Student: The target is a thiol:disulfide interchange protein from Alcanivoracaceae: MKKGLLFVLLGLMTACGASSEGNKGNAEIDGDQAKAAFENAFDGVEVSDVRAAPMAGMLELEVNGGETVYMSENGRFVMVGKLLELKDGEVINPAEQRLEKVRADGIKTLNKDDMISYVAPEETAEVYVFTDITCGYCRKLHRHIEEYMDSGVTVHYLAFPRGGPTTKAAAAMRHIWCAEDRLQALTDAKLNEKVSDAELGECAKPVDEQYPLGLKFGVRGTPAIYTSEGKQLGGYLPPKDLLKRLN

The starting nanobody is: EVQLVESGGGLVQPGGSLTLSCAASGFRFSSQSMAWYRQAPGKKRELVAGIDTKGDTLYMDSVKGRFTISRDNAKNSVYLQMNSLRAEDTAVYYCATVYRSPIGPILPIERLLWGQGTLVTVSS

The two are predicted to dock like this:
Amino acid sequence: MKKGLLFVLLGLMTACGASSEGNKGNAEIDGDQAKAAFENAFDGVEVSDVRAAPMAGMLELEVNGGETVYMSENGRFVMVGKLLELKDGEVINPAEQRLEKVRADGIKTLNKDDMISYVAPEETAEVYVFTDITCGYCRKLHRHIEEYMDSGVTVHYLAFPRGGPTTKAAAAMRHIWCAEDRLQALTDAKLNEKVSDAELGECAKPVDEQYPLGLKFGVRGTPAIYTSEGKQLGGYLPPKDLLKRLN
Amino acid sequence: EVQLVESGGGLVQPGGSLTLSCAASGFRFSSQSMAWYRQAPGKKRELVAGIDTKGDTLYMDSVKGRFTISRDNAKNSVYLQMNSLRAEDTAVYYCATVYRSPIGPILPIERLLWGQGTLVTVSS
């Protein structure tokens, strides 16, 4: 220790830094503390994961099975928005890239028999559409189903009854998924307000599995359109606009 | 704080009966549809029964005629009366509701809100 160095500043800095317990306002919190702080501030929100953000000094929180928010490491500030990374001349959204992987993996687990598929005769692309039979834009998409197919786009419908499994939409969709001709049953429900009365059974389980899957993918409204790679294309898109997004 | 707390699980013999309860707090219970789910060992969580805000019920085929869902809005509670229990009914039973985020226009997110679950074992 050098006497003239006055790294007694060490003591002074300790005293200055210990005005009330040192870093209480700047203390880093662990994941459980971050979860508790967020959930205490926002009733009914569940934090499913806490990790370091791509930007220093921030935590990244996954909320409600798909939404990403950011929190300062001391738990005192929350930022809601997109964190974009400037990398190698490109603009990257790291949270969206992570979610794309979640979606791609989830899509790989789907059985063809669990979806209602309108298969293009000369298929060049396929999309996965979370749908609700009572949604106006879902009906508008379906009015043009032949145009999507004629354009080479196969449409795989997944059930996303907004409001969840106890809704009238969910009940109707279970009967539709159980119909012998599911393509006609879905068309009737969306376009003609005619709901299948097919007997329920194992055929209904996909409706109740696909709703939580949609939440995991970050579905917030219907229709929600995804590629097999997990890229979100948007809500309702006319056929021409959908084809542009596929390129 | 939004919470769902299940109770009433236990060990019961085949053909027996059991009543599950779920106490809800932190939201306007009368405005929410409620459901019971179950998860058997090694299986996916599955819907069992539901009840909407008007008291209309739904049941999956595996439990129809044996289980009865009911609600008491004055007690913020939902119940599952289980009769004629079978070994296949052995599972952890969860109370659930669909809840929209109170963050409003920033994060208007639906989610399935779950309780901790209560174990029902049907065994000789």
């Amino acid at each position: 220790m050098k006497k003239g160095l006055l790294f007694v500043l060490l003591g002074l800095m300790t005293a200055c830094g210990a005005s009330s317990e040192g870093n209480k306002g700047n203390a880093e919190i662990d994941g459980d503390q971050a979860k508790a702080a967020f959930e205490n501030a926002f009733d009914g929100v569940e934090v499913s994961d806490v990790r370091a953000a791509p930007m220093a000094g921030m935590l990244e929180l996954e909320v409600n099975g798909g939404e990403t928010v950011y929190m300062s490491e001391n738990g005192r500030f929350v930022m809601v928005g997109k964190l974009l990374e400037l990398k190698d001349g490109e603009v990257i959204n790291p949270a969206e890239q992570r979610l794309e992987k979640v979606r791609a993996d989830g899509i790989k687990t789907l059985n063809k028999d669990d979806m209602i598929s309108y298969v293009a005769p000369e298929e060049t692309a396929e999309v996965y559409v979370f749908t609700d039979i009572t949604c106006g834009y879902c009906r508008k998409l379906h009015r043009h189903i032949e145009e999507y197919m004629d354009s080479g786009v196969t449409v795989h419908y997944l059930a996303f009854p907004r409001g969840g499994p106890t809704t009238k939409a969910a009940a109707a969709m279970r009967h539709i998924w159980c119909a012998e001709d599911r393509l006609q049953a879905l068309t009737d429900a969306k376009l003609n307000e005619k709901v299948s009365d097919a007997e329920l059974g194992e055929c209904a389980k996909p409706v109740d599995e696909q709703y939580p899957l949609g939440l995991k993918f970050g579905v917030r409204g219907t229709p929600a359109i995804y590629t097999s790679e997990g890229k979100q294309l948007g809500g309702y898109l006319p056929p021409k606009d959908l084809l542009k997004r596929l390129n | 704080e939004v919470q769902l707390v299940e109770s009433g699980g236990g060990l019961v013999q085949p053909g027996g009966s059991l009543t599950l309860s779920c106490a809800a707090s932190g939201f306007r219970f009368s405005s929410q549809s409620m459901a019971w789910y179950r998860q058997a060992p090694g299986k996916k969580r599955e819907l069992v029964a539901g009840i909407d805000t008007k008291g209309d019920t739904l049941y999956m085929d595996s439990v129809k005629g044996r289980f009865t869902i009911s609600r008491d809005n004055a007690k913020n509670s939902v119940y599952l009366q289980m009769n004629s229990l079978r070994a296949e009914d052995t599972a952890v039973y969860y109370c659930a509701t669909v809840y929209r985020s109170p963050i409003g226009p920033i994060l208007p997110i639906e989610r399935l809100l779950w309780g901790q679950g209560t174990l029902v074992t049907v065994s000789s």

Tutor: Every structure and outcome here is a computed prediction, unconfirmed by experiment.

Student: What does S33→V, in the binder's CDR1, do?

Tutor: It ranks lower than the starting design, which remains our reference, the best so far. Serine hydrogen-bonds to target T166. Valine has no hydroxyl, which may be why the variant finds no reliable binding position.

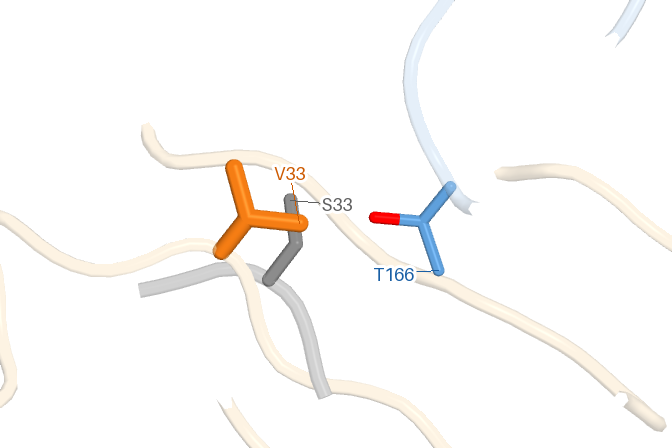
S33→V beside target T166, with the old side chain gray, the new one orange and target residues blue. Each close-up shows one of several predicted models, with close polar atoms joined by dashes; the text goes by what most predictions agree on, which may be fewer bonds.

Student: What about S101→Y/E110→Y in CDR3?

Tutor: The pair is predicted to bind worse. Binder S101 only grazes target V45, while E110 hydrogen-bonds to target Y211 and rests against L215. Disturbing that bond could matter, but the new pose is uncertain and either mutation may be responsible.

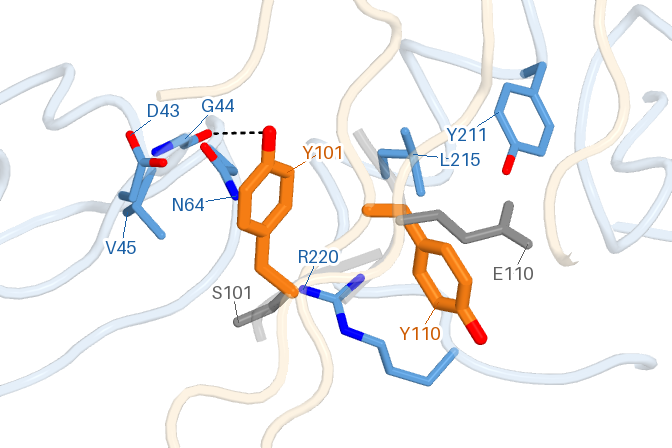
S101→Y/E110→Y with target V45, Y211 and L215.

Student: And S33→Y/L107→R, in CDR1 and CDR3?

Tutor: It scores below the reference, with no dependable pose. A bulky ring replaces the serine bonded to target T166, and a charge replaces the leucine lying against target E67 and V80. Either might fit poorly.

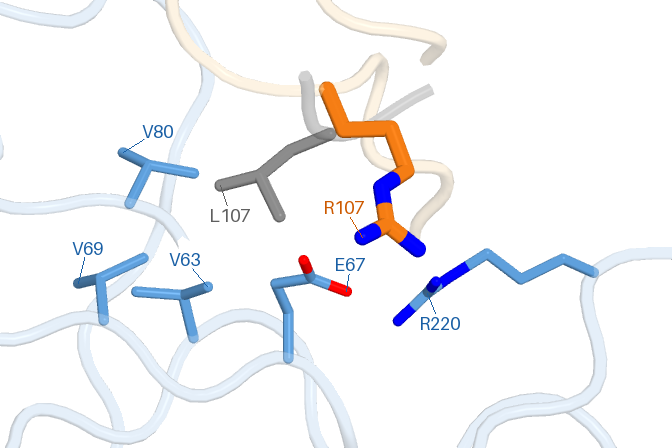
L107→R near target E67, V80 and R220.

Student: How does E110→P fare?

Tutor: It is predicted to weaken binding. Proline cannot reproduce glutamate's hydrogen bond to target Y211, and it constrains the backbone. Both are plausible causes, though the variant's placement is unclear.

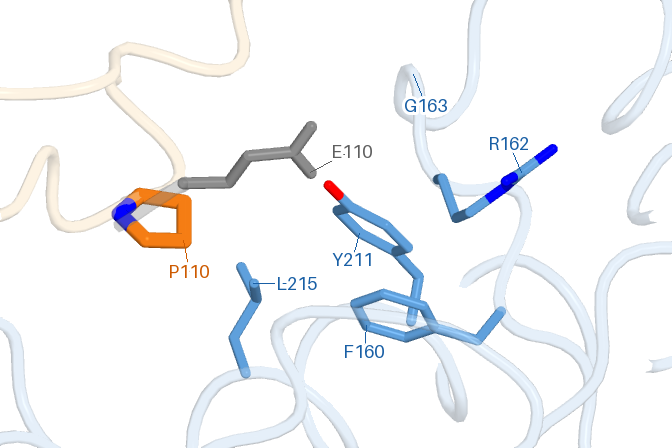
E110→P near target G163, Y211 and L215.

Student: What happens with S33→N/L112→F, in CDR1 and CDR3?

Tutor: This ranks higher and becomes the reference. Asparagine keeps the hydrogen bond to target T166 and adds one to its backbone. Phenylalanine retains leucine's contacts with target Y211 and P212 and also reaches P165. Aromatic rings often sit well against prolines, but this trial cannot divide the credit between the mutations.

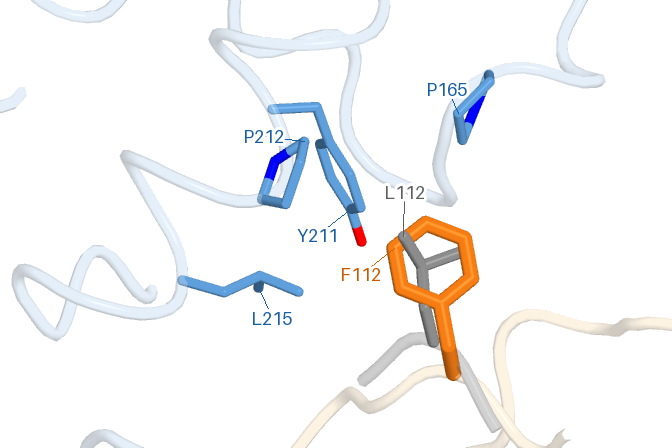
L112→F among target P165, Y211, P212 and L215.

Student: What about L107→H/E110→V, both in CDR3?

Tutor: That is predicted to bind far worse. Histidine hydrogen-bonds to target E67 and R220, but valine gives up the bond to target Y211 and leans on L215 instead. Binder N33 also loses a hydrogen bond to target T166. The losses apparently outweigh the gains.

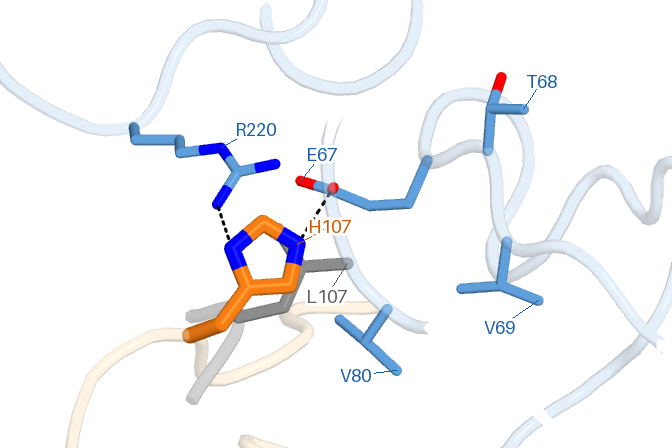
L107→H with target E67, V80 and R220.

Student: And G50→T/E110→Y, in CDR2 and CDR3?

Tutor: It ranks lower. Binder position 50 stays at the fringe of target T166, while tyrosine merely brushes target Y211, without glutamate's hydrogen bond. Binder Y37 gains a bond to target D208, but the binder's N33 and L58 lose contacts with T166, and its V2 leaves target D43. The interface seems to shift unfavorably.

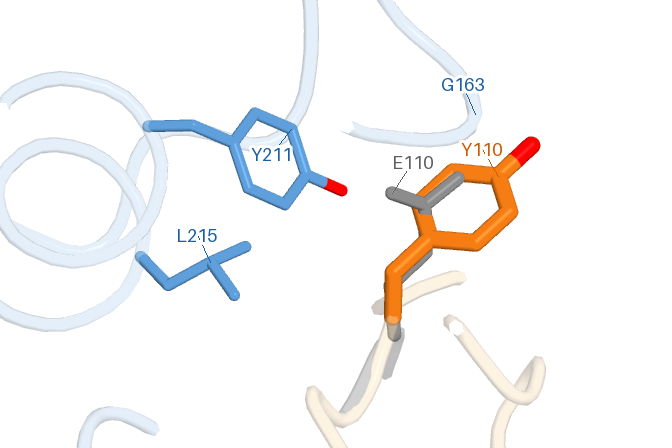
E110→Y near target G163, Y211 and L215.

Student: How about G50→Y/I109→K, in the same loops?

Tutor: This scores far below the reference and cannot be placed reliably. Binder G50 sits beside target T166, where a ring may not fit. Lysine could also disrupt isoleucine's packing against target N64 and E67.

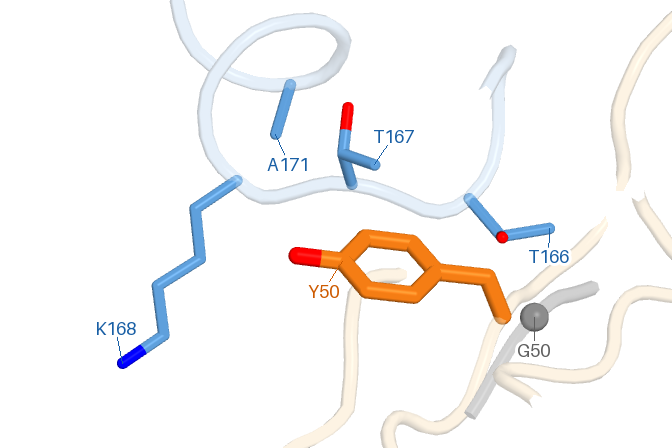
G50→Y near target T166, T167 and K168.

Student: What does V98→Q/R111→N do in CDR3?

Tutor: It is predicted to weaken binding greatly. Binder V98 nestles against target G163 and Y211. The arginine forms a salt bridge with target E46 and hydrogen-bonds to N64 and the G44 backbone. The new contacts are uncertain, but glutamine is more polar than valine, and asparagine lacks arginine's charge and reach.

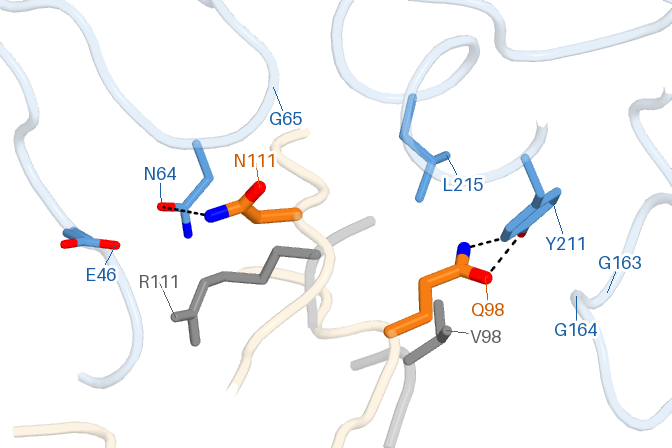
V98→Q/R111→N with target E46, N64, G163 and Y211.

Student: And L58→Y/S101→Y, in CDR2 and CDR3?

Tutor: The pair ranks far lower, with no clear pose. Binder L58 lies against target T166, and S101 skims target V45. Larger rings could crowd either spot.

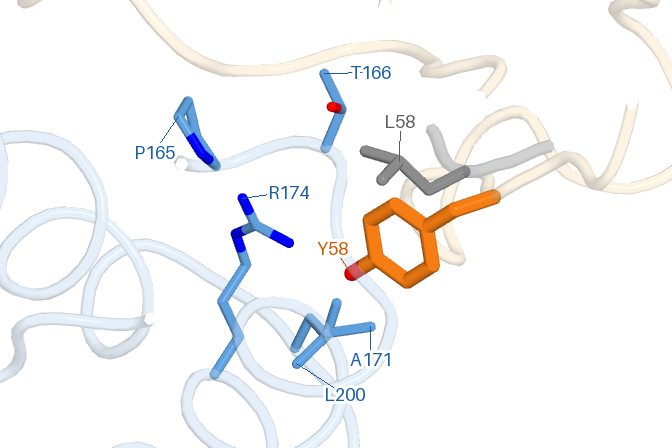
L58→Y near target P165, T166 and R174.

Student: What about M34→S in CDR1?

Tutor: It is predicted to bind much worse. Methionine hardly reaches target T166, so contacts don't explain this. The position usually points into a nanobody's core, so a small polar residue may undermine the loop.

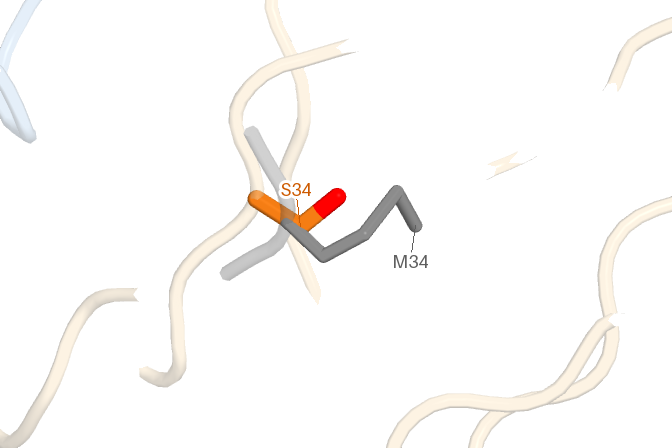
M34→S, with no target residue close enough to draw.

Student: How does V98→S/L107→P fare in CDR3?

Tutor: It scores far below the reference, and its pose is unresolved. Serine offers target G163 and Y211 less nonpolar surface than valine, while proline might distort the loop beside target E67 and V80.

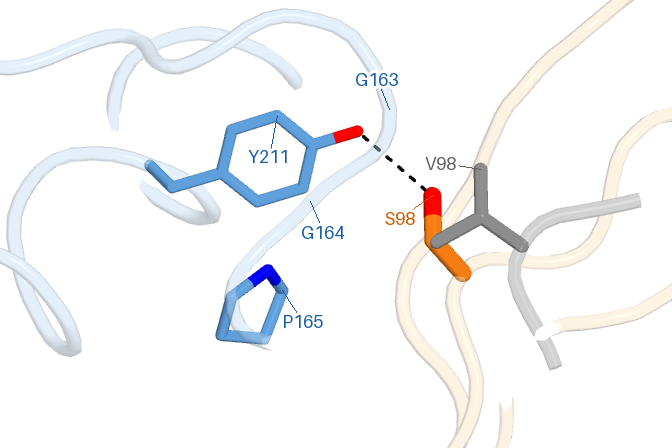
V98→S near target G163, P165 and Y211.

Student: And Y99→L, also in CDR3?

Tutor: That ranks lower. Both side chains rest on target G44. Elsewhere, binder R111 gains contact with target V45 and binder V2 loses target D43. These small changes offer no clear explanation.

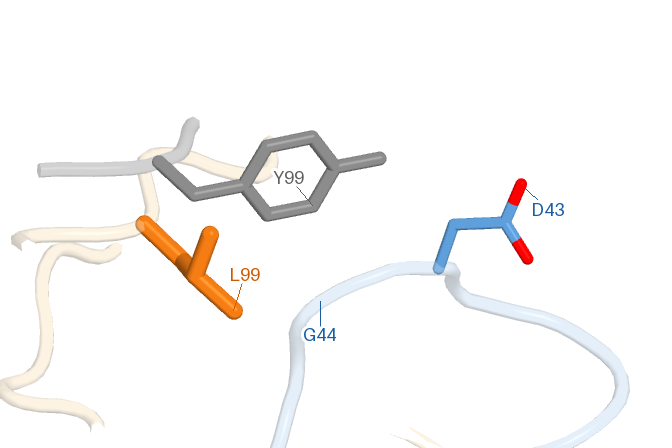
Y99→L beside target D43 and G44.

Student: What does L107→V do?

Tutor: It is predicted to strengthen binding and joins the reference. Leucine presses against target E67 and V80, whereas valine only grazes E67 and R220. Binder I109 now settles against target R220, so the shorter side chain may let the loop sit more favorably.

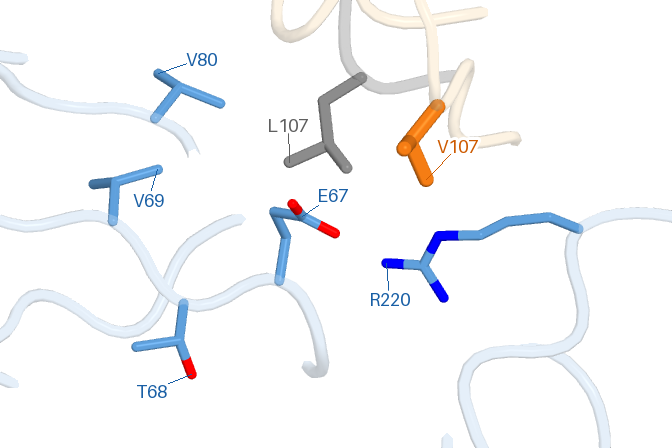
L107→V with target E67, V80 and R220.

Student: What about G50→Y alone?

Tutor: It ranks far lower, with no trustworthy pose. Here the tyrosine is sufficient for the drop. Glycine makes little contact with target T166, so its value may lie in taking up little room.

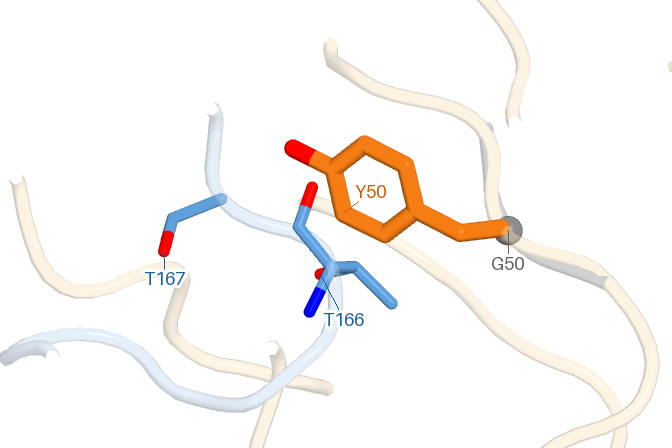
G50→Y laid onto the earlier design's pose, near target T166 and T167.

Student: And Q32→Y in CDR1?

Tutor: It scores above the reference and is kept. Neither residue contacts the target consistently, so the contacts leave this gain unexplained.

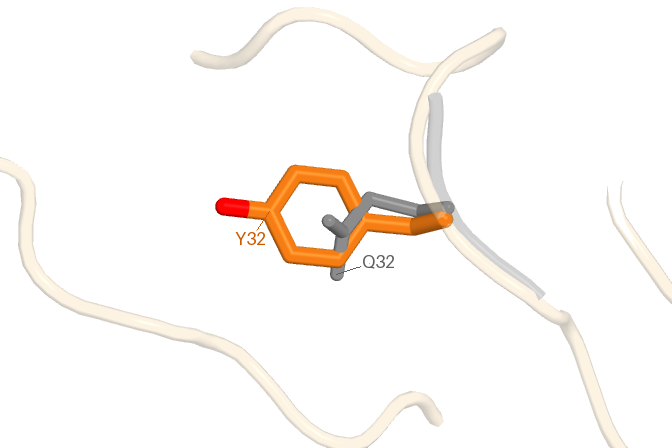
Q32→Y, with no target residue close enough to draw.

Student: Which design is best overall?

Tutor: The one carrying Q32→Y/S33→N/L107→V/L112→F. It ranks far higher than the start, with moderate confidence in its predicted interface: EVQLVESGGGLVQPGGSLTLSCAASGFRFSSYNMAWYRQAPGKKRELVAGIDTKGDTLYMDSVKGRFTISRDNAKNSVYLQMNSLRAEDTAVYYCATVYRSPIGPIVPIERFLWGQGTLVTVSS

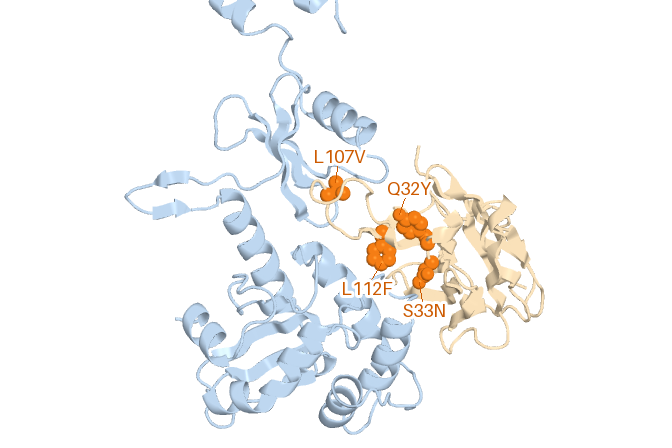
The final complex, with the target pale blue, the binder pale orange and changed side chains as orange spheres.

Student: What does this target want from a binder?

Tutor: The predictions favor hydrogen bonds flanked by nonpolar packing. Binder N33 bonds to target T166, and binder E110 to target Y211 and the G163 backbone. Nearby, the binder's compact V98 meets target G163 and Y211, its L58 meets T166, and its aromatic F112 covers P165, Y211, P212 and L215. N33 and F112 are supported only as a pair.

Further along CDR3, binder Y99, I106, I109 and R111 rest on target G44, V80, R220 and N64 respectively. Binder D52 and D56 pair their charges with target K168, as does binder K44 with target E209.

The predictions also favor valine at binder position 107, tyrosine at 32 and methionine at 34, despite little direct contact. They argue against valine at 33, tyrosine at 50, leucine at 99 and proline at 110. Every other replacement of E110, V98 or R111 also ranks lower, though always alongside another mutation.